Mutations in an antibody Fv modelled against a Methanococcales cation antiporter

The starting design is an antibody Fv modelled with both variable domains against the helices and loops of a cation antiporter from Methanococcales. Everything said here about structures and binding comes from computation rather than measurement.

Starting design: VH: EVQLVESGAEVKKPGSSVKVSCKASGYDFLMYSIHWVRQAPGQGLEWMGGINPADDTTYYAQKFQGRVTITADESTSTAYMELSSLRSEDTAVYYCARYEYYFGHSLGVWGQGTTVTVSS VL: QSALTQPASVSGSLGQSVTISCTGTSSDVGRYYYVSWYQQHPGKAPNLMIYEDNRAEGVSNRFSGSKSGNTASLTISGLQAEDEADYYCSSRGIDNTFVFGGGTKLTVL

Target, possibly one domain of the protein: MRLLATIGYLAVLIKAITESWVDVVRRSINGKIEPQIIEMESIIENPTGLILLSWSITATPGTLVIDLLPEERKLKVAVISPRSREDIVPFEPYIKKMFD

Computed backbone of the complex, before any changes:
Amino acid sequence: MRLLATIGYLAVLIKAITESWVDVVRRSINGKIEPQIIEMESIIENPTGLILLSWSITATPGTLVIDLLPEERKLKVAVISPRSREDIVPFEPYIKKMFD
Amino acid sequence: EVQLVESGAEVKKPGSSVKVSCKASGYDFLMYSIHWVRQAPGQGLEWMGGINPADDTTYYAQKFQGRVTITADESTSTAYMELSSLRSEDTAVYYCARYEYYFGHSLGVWGQGTTVTVSS
Amino acid sequence: QSALTQPASVSGSLGQSVTISCTGTSSDVGRYYYVSWYQQHPGKAPNLMIYEDNRAEGVSNRFSGSKSGNTASLTISGLQAEDEADYYCSSRGIDNTFVFGGGTKLTVL
Repeated sequence: MRLLATIGYLAVLIKAITESWVDVVRRSINGKIEPQIIEMESIIENPTGLILLSWSITATPGTLVIDLLPEERKLKVAVISPRSREDIVPFEPYIKKMFD
Repeated sequence: EVQLVESGAEVKKPGSSVKVSCKASGYDFLMYSIHWVRQAPGQGLEWMGGINPADDTTYYAQKFQGRVTITADESTSTAYMELSSLRSEDTAVYYCARYEYYFGHSLGVWGQGTTVTVSS
Repeated sequence: QSALTQPASVSGSLGQSVTISCTGTSSDVGRYYYVSWYQQHPGKAPNLMIYEDNRAEGVSNRFSGSKSGNTASLTISGLQAEDEADYYCSSRGIDNTFVFGGGTKLTVL
């Protein structure tokens, strides 16, 4: 259901932004940062969905898409501290349901 | 409050399968992944795998690849771990736990554990 | 072999401090910034105590965590009898895996 997927996306995005904002503020105070660049492959096939994924990662404090390779569905993501894939793209399943 | 309640203890024969349930309550089941950790008697904790219930993406420790199947049922807010081809060394307590991004990428909420005994 | 190495046991007297170490290879601990600590009393599920340098909700300020290089440390000050338990470190990989240390039995003398 695309409407339900959109609502789910917005809920997860708000959660991710809030949690990441708290994390970035904490790290700004205590100085515990270890910047890295991570390469990952997306499950999203639709190019518009990949653009939304890239925007969503970048809108989340502490993560930034620095390169998008749509043909390979690959992204390079700069992170303020080490992160697992699940932590970087919690909204990815919802974007897939919206566009694929 | 946030709770994970596991199914009851099981006694199984070698070569059979066991399926342990983990019912979640007090939060939006689709917003957090569930992971499974076991502990043999007198031994340490051993991560088995996990699932993101939003899209059913699964993660398995290499040791259990091929024998473990982790699933989730959104309608009942329940995760399942099925371990096949049971051996006596699979005798352990099996825990489910909720992944916590907010608590530093850790397992913050744990089930009470399910004792699985494999004996002939 | 566990990728995270802990001593099998440590002991300390009431009121003293103890430190439990958790050492990984540079490819494990150095790549995985988040080390967490769990306390487990006999017959109970593990309980999250420390995530990175932060105490979990309700955890006494007697517990503190730190990390230097490839070694994370849990320090318990003012030892009390109820601190006698097993302690596990864990780390999270970028591939959504978890690893646990072998565990450390703390004995309060």

Binder residues carry the prefix H: (heavy chain) or L: (light chain), and target residues carry none. Numbering is sequential along each chain. CDR-H1 rests against Ala11, Val12 and Lys15, CDR-H2 against Pro93 and Tyr94, and CDR-H3 against Glu19 and Asp87. The light chain covers the loop around Pro82 and forms salt bridges with Arg27, Lys32 and Glu86. Each mutant is made from and compared with the template, the best design so far.

1. Against the starting template, arginine in place of H:Tyr102 with histidine in place of L:Tyr51 is predicted to bind worse. In the template, H:Tyr102 of CDR-H3 lies against Glu19, while the framework residue L:Tyr51 grazes Arg26. Lost aromatic packing may matter, but the mutant has no reliable pose and neither mutation is isolated.

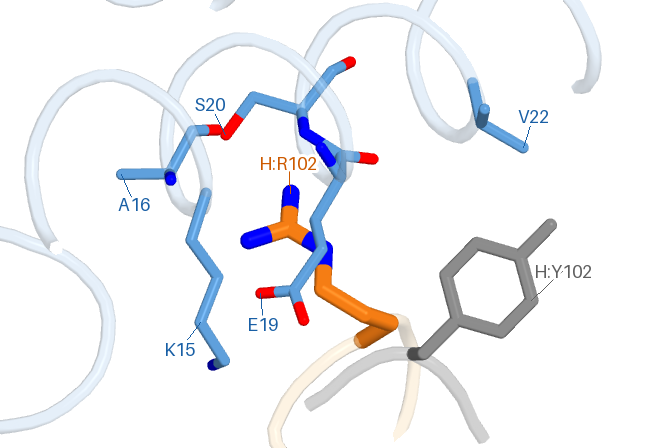
Arginine (orange) in place of H:Tyr102 (gray), overlaid on the template's pose, with target residues Lys15, Glu19 and Val22 in blue. These views use one predicted model apiece and draw its polar contacts as dashes; the text goes by what most predictions agree on, which may be fewer bonds.

2. For phenylalanine in place of H:Asp55 with glutamate in place of L:Asp53, the computed verdict is destabilizing for binding. H:Asp55 in CDR-H2 touches Pro93, and L:Asp53 in CDR-L2 forms the salt bridge to Lys32. One mutation trades a charge for a nonpolar ring, and the other lengthens an acidic side chain. With the new contacts uncertain, either could be responsible.

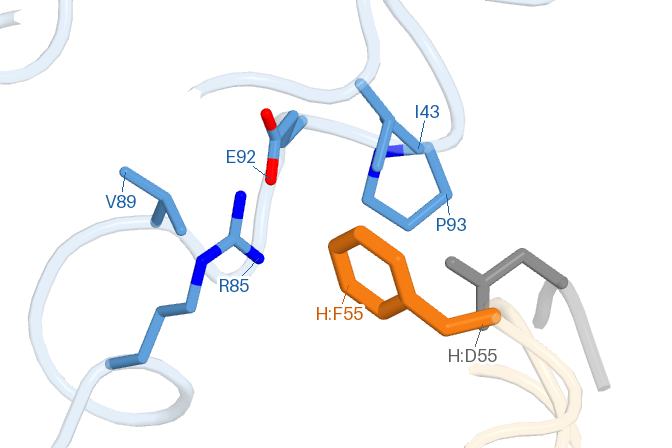
Phenylalanine in place of H:Asp55, with Ile43, Arg85, Glu92 and Pro93.

3. There is reason to expect that methionine in place of L:Tyr33 weakens binding. This CDR-L1 tyrosine rests on Pro82. Aromatic rings pack well against proline, and a flexible methionine may be a poor substitute, although its placement is unresolved.

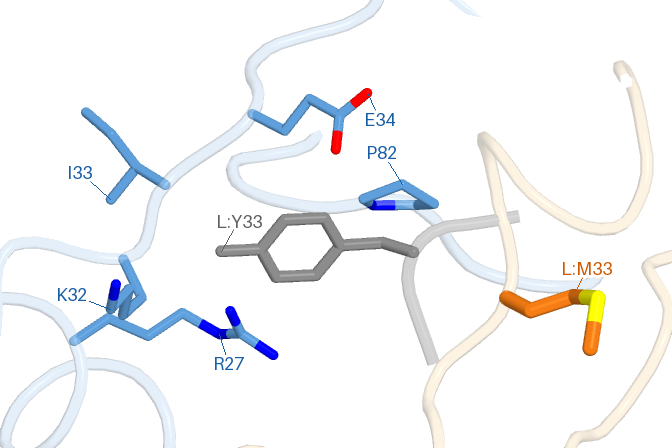
Methionine in place of L:Tyr33, with Arg27, Glu34 and Pro82.

4. On this prediction, isoleucine in place of H:Asp55 would make binding weaker. The aspartate touches Pro93, but the mutant cannot be placed with confidence. A branched side chain with no polar group may suit this site poorly.

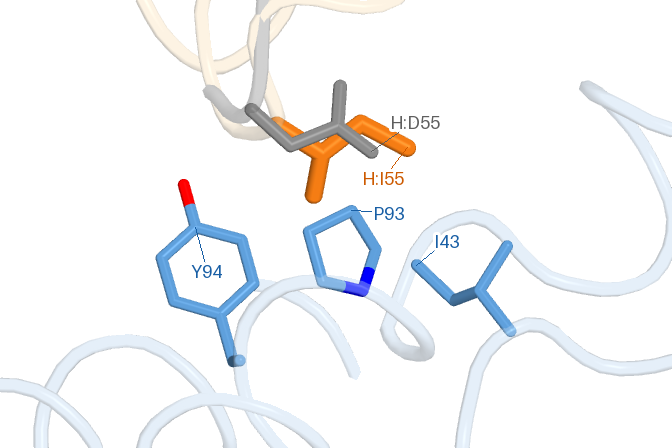
Isoleucine in place of H:Asp55, overlaid on the template's pose, with Ile43, Pro93 and Tyr94.

5. With glutamine in place of H:Met31 and aspartate in place of L:Ile94, predicted affinity is lost. The CDR-H1 methionine packs against Ala11, Val12 and Lys15, whereas the CDR-L3 isoleucine only brushes Arg83, Ser84 and Arg85. A polar amide plausibly fits the methionine's largely nonpolar patch less well, but no dependable pose separates the two effects.

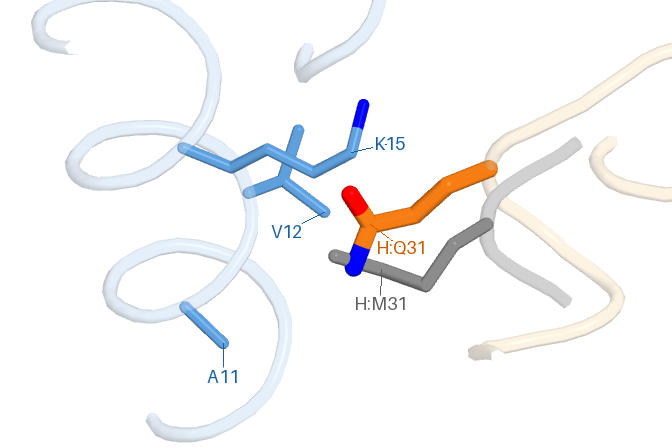
Glutamine in place of H:Met31, with Ala11, Val12 and Lys15.

6. Relative to the template, histidine in place of H:Tyr99 is computed to be worse. This CDR-H3 tyrosine packs against Asp87 and hydrogen-bonds to it. The shorter histidine may not reach, though the mutant's geometry is uncertain.

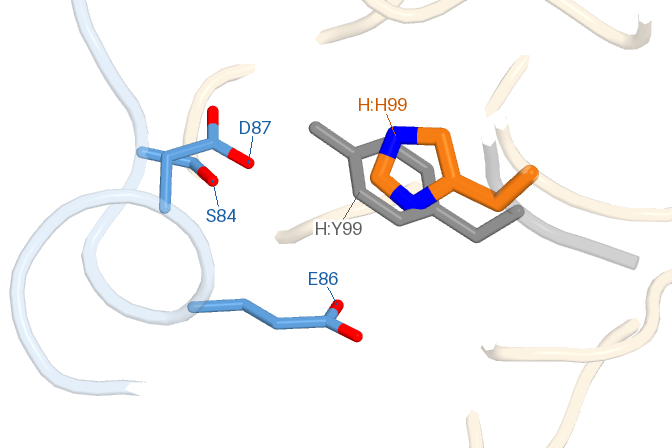
Histidine in place of H:Tyr99, with Ser84, Glu86 and Asp87.

7. The mutations are aspartate in place of L:Ile94 and histidine in place of L:Asn96, and their modelled effect is to destabilize binding. Both lie in CDR-L3, where the isoleucine makes only glancing contact and the asparagine hydrogen-bonds to Ser84. That bond may be lost, but no firm pose shows it, and the aspartate shared with mutant 5 could also be the cause.

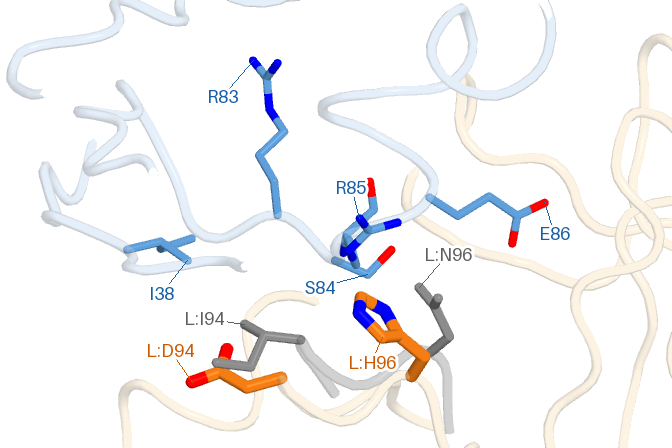
Histidine in place of L:Asn96 and aspartate in place of L:Ile94, overlaid on the template's pose, with Arg83, Ser84 and Arg85.

8. Asparagine in place of H:His105, together with leucine in place of L:Asp53, can be expected to weaken binding. The CDR-H3 histidine hydrogen-bonds to Asp87, and the aspartate pairs with Lys32. Leucine cannot form a salt bridge and asparagine has less reach than histidine, so both may contribute. The new contacts are undetermined.

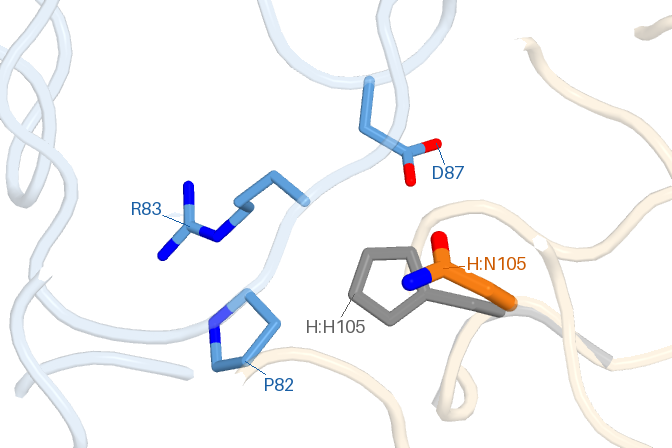
Asparagine in place of H:His105, overlaid on the template's pose, with Pro82, Arg83 and Asp87.

9. By this prediction, histidine in place of L:Tyr33 with arginine in place of L:Asn96 would make binding far weaker. The original residues hold the same target loop, at Pro82 and Ser84 respectively. Disturbing two contacts on one loop could explain the size of the drop, although no trustworthy pose confirms this.

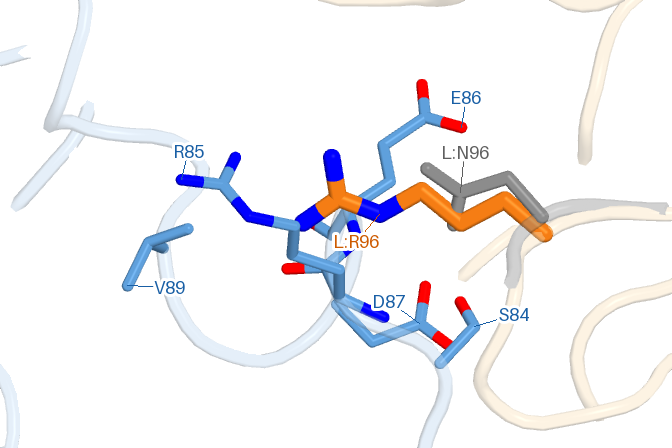
Arginine in place of L:Asn96, overlaid on the template's pose, with Ser84, Arg85 and Glu86.

10. As a result of methionine in place of H:Ser33, computed affinity falls. This small CDR-H1 residue hydrogen-bonds to Glu86. Methionine lacks the hydroxyl and may crowd the site, but its position is not reliably modelled. The starting design remains the template.

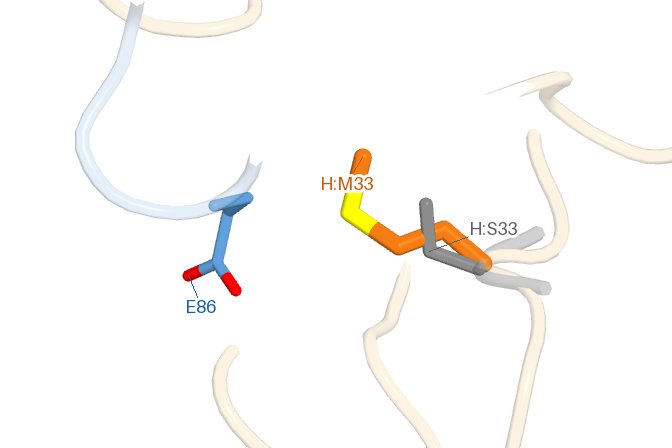
Methionine in place of H:Ser33, with Glu86.

11. Compared with the template, asparagine in place of H:Tyr101 is predicted to bind far better. The CDR-H3 tyrosine only skims Glu19 and Asp87, whereas the asparagine hydrogen-bonds to Asp87. Next door, H:Tyr102 gains packing against Ser20 and Arg83, and in CDR-L3, L:Arg92 gives up its salt bridge with Glu86 and bonds to Ser84. A compact polar residue may let the loop settle more closely in this background. This mutant becomes the template.

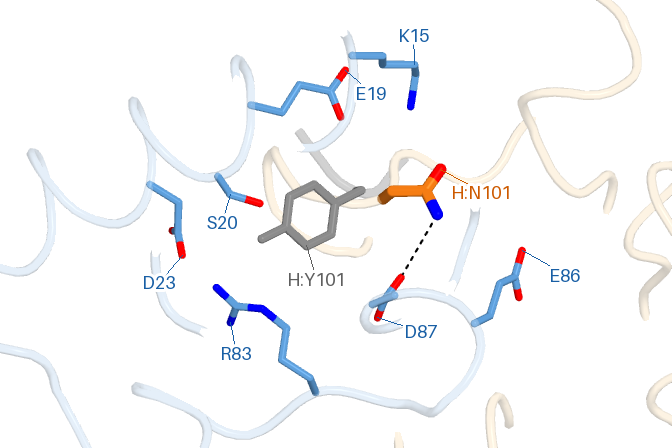
Asparagine in place of H:Tyr101, with Glu19, Ser20, Arg83 and Asp87.

12. For leucine in place of L:Arg31 with glutamate in place of L:Tyr33, the predicted verdict is destabilizing. Neither arginine nor leucine makes a lasting target contact. The tyrosine packs against Glu34 and Pro82, but the glutamate holds neither, and the Fv adopts a different pose. Loss of the ring and repulsion by Glu34 are plausible causes, though an indirect effect of the leucine is not excluded.

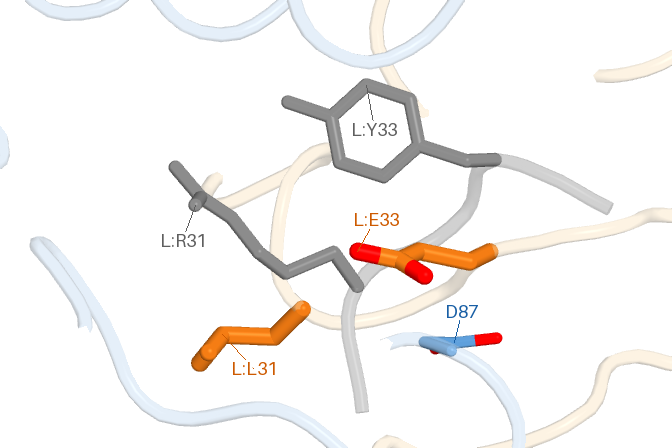
Glutamate in place of L:Tyr33 and leucine in place of L:Arg31, with the template overlaid on the mutant's pose and Asp87 drawn.

13. There is reason to expect that tyrosine in place of both H:Asp55 and L:Arg92 strengthens binding. Where the aspartate touches only Pro93, H:Tyr55 also packs against Ile43, Glu86 and Glu92, and hydrogen-bonds to Glu92 and the Val89 backbone. L:Tyr92 exchanges the arginine's Ser84 bond and Asp87 salt bridge for a hydrogen bond to Asp87. Glu86 now bonds to H:Asn52 and H:Thr57 and leaves H:Ser33 and H:Tyr99, while H:Ala54 parts from Pro93. A ring bearing a hydroxyl may offer what phenylalanine and isoleucine cannot at this CDR-H2 site, but neither tyrosine is tested alone. Both are carried forward.

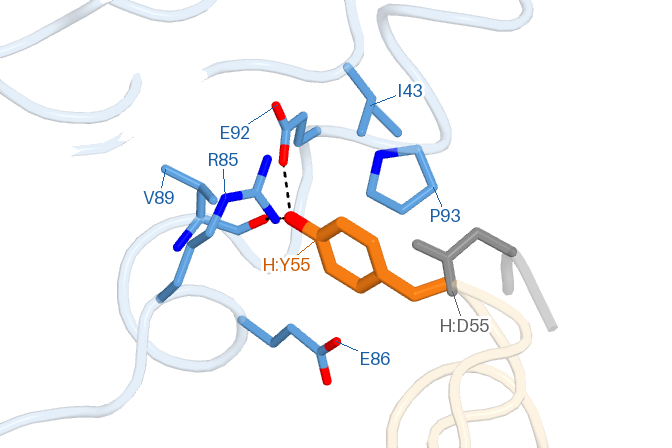
Tyrosine in place of H:Asp55, with Ile43, Glu86, Val89, Glu92 and Pro93.

14. On this prediction, glutamate in place of H:Asp56 with tyrosine in place of H:Asn101 would make binding stronger. Neither acidic residue in CDR-H2 engages the target steadily. The asparagine bonds to Arg83 and the Asp87 backbone, while the restored tyrosine packs against Glu19, Arg83 and Asp87 and bonds to Ser20 and Arg83. H:Tyr102 trades Ser20 and Arg83 for Val22, H:Tyr55 gains a bond to Arg85, and L:Tyr33 loses one to Glu34. The contrast with mutant 11 suggests that the value of H:Tyr101 depends on the surrounding mutations, and the glutamate may help indirectly. Both enter the template.

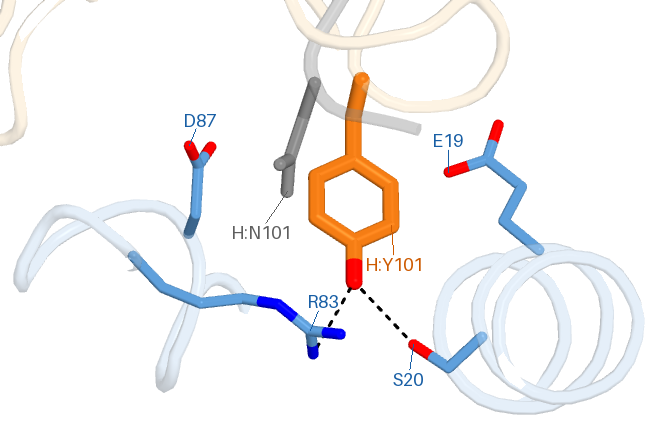
Tyrosine in place of H:Asn101, with Glu19, Ser20, Arg83 and Asp87.

15. With alanine in place of both L:Tyr33 and L:Tyr34, a large amount of predicted affinity is lost. Both CDR-L1 rings cover Pro82. L:Tyr33 also bonds to Arg27 and the Lys32 backbone, and L:Tyr34 to Ser81 and the Pro82 backbone. The alanines sustain no contact, and heavy-chain contacts with Ser20, Arg85 and Glu86 are also lost, suggesting that the pair helps to position the whole Fv. The template is retained.

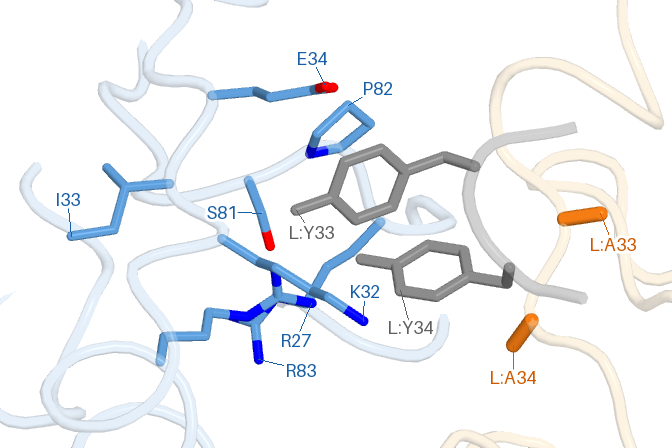
Alanine in place of L:Tyr33 and L:Tyr34, with Arg27, Lys32, Glu34, Ser81 and Pro82.

The best design overall is mutant 14, which has a confidently modelled interface and is predicted to bind far better than the start. It differs from the start by H:Tyr55, H:Glu56 and L:Tyr92.

Final design: VH: EVQLVESGAEVKKPGSSVKVSCKASGYDFLMYSIHWVRQAPGQGLEWMGGINPAYETTYYAQKFQGRVTITADESTSTAYMELSSLRSEDTAVYYCARYEYYFGHSLGVWGQGTTVTVSS VL: QSALTQPASVSGSLGQSVTISCTGTSSDVGRYYYVSWYQQHPGKAPNLMIYEDNRAEGVSNRFSGSKSGNTASLTISGLQAEDEADYYCSSYGIDNTFVFGGGTKLTVL

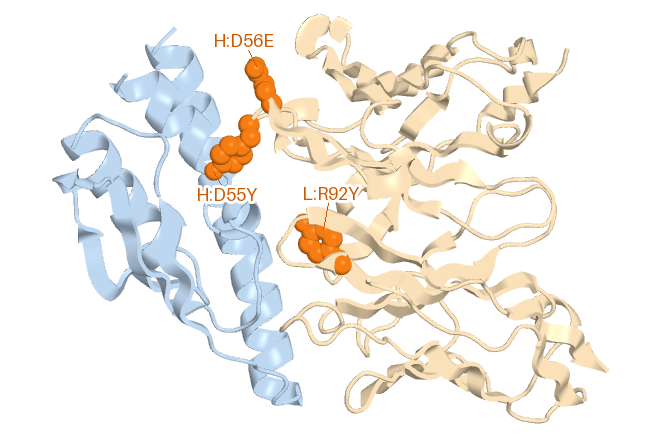
The final complex, with the target pale blue, the binder pale orange and the side chains that differ from the start as orange spheres.

The predictions favor a binder that surrounds the target from Ser81 to Asp87 with aromatic rings and hydrogen-bonding groups. L:Tyr33 and L:Tyr34 cover Pro82, L:Asn96 meets Ser84, H:Asn52, H:Thr57 and H:Tyr59 bond to Glu86, and H:Tyr99 and H:His105 bond to Asp87. Around this core, the favored design places nonpolar H:Met31 on Ala11 and Val12, acidic L:Glu52 and L:Asp53 by Arg27 and Lys32, and H:Tyr55, introduced alongside L:Tyr92, against Glu92 and Pro93. Either asparagine or tyrosine can serve at H:101, depending on context. The predictions disfavor replacing the CDR-L1 tyrosines, shortening H:Tyr99, putting a bulky nonpolar residue at H:33, and using a purely hydrophobic side chain at H:55.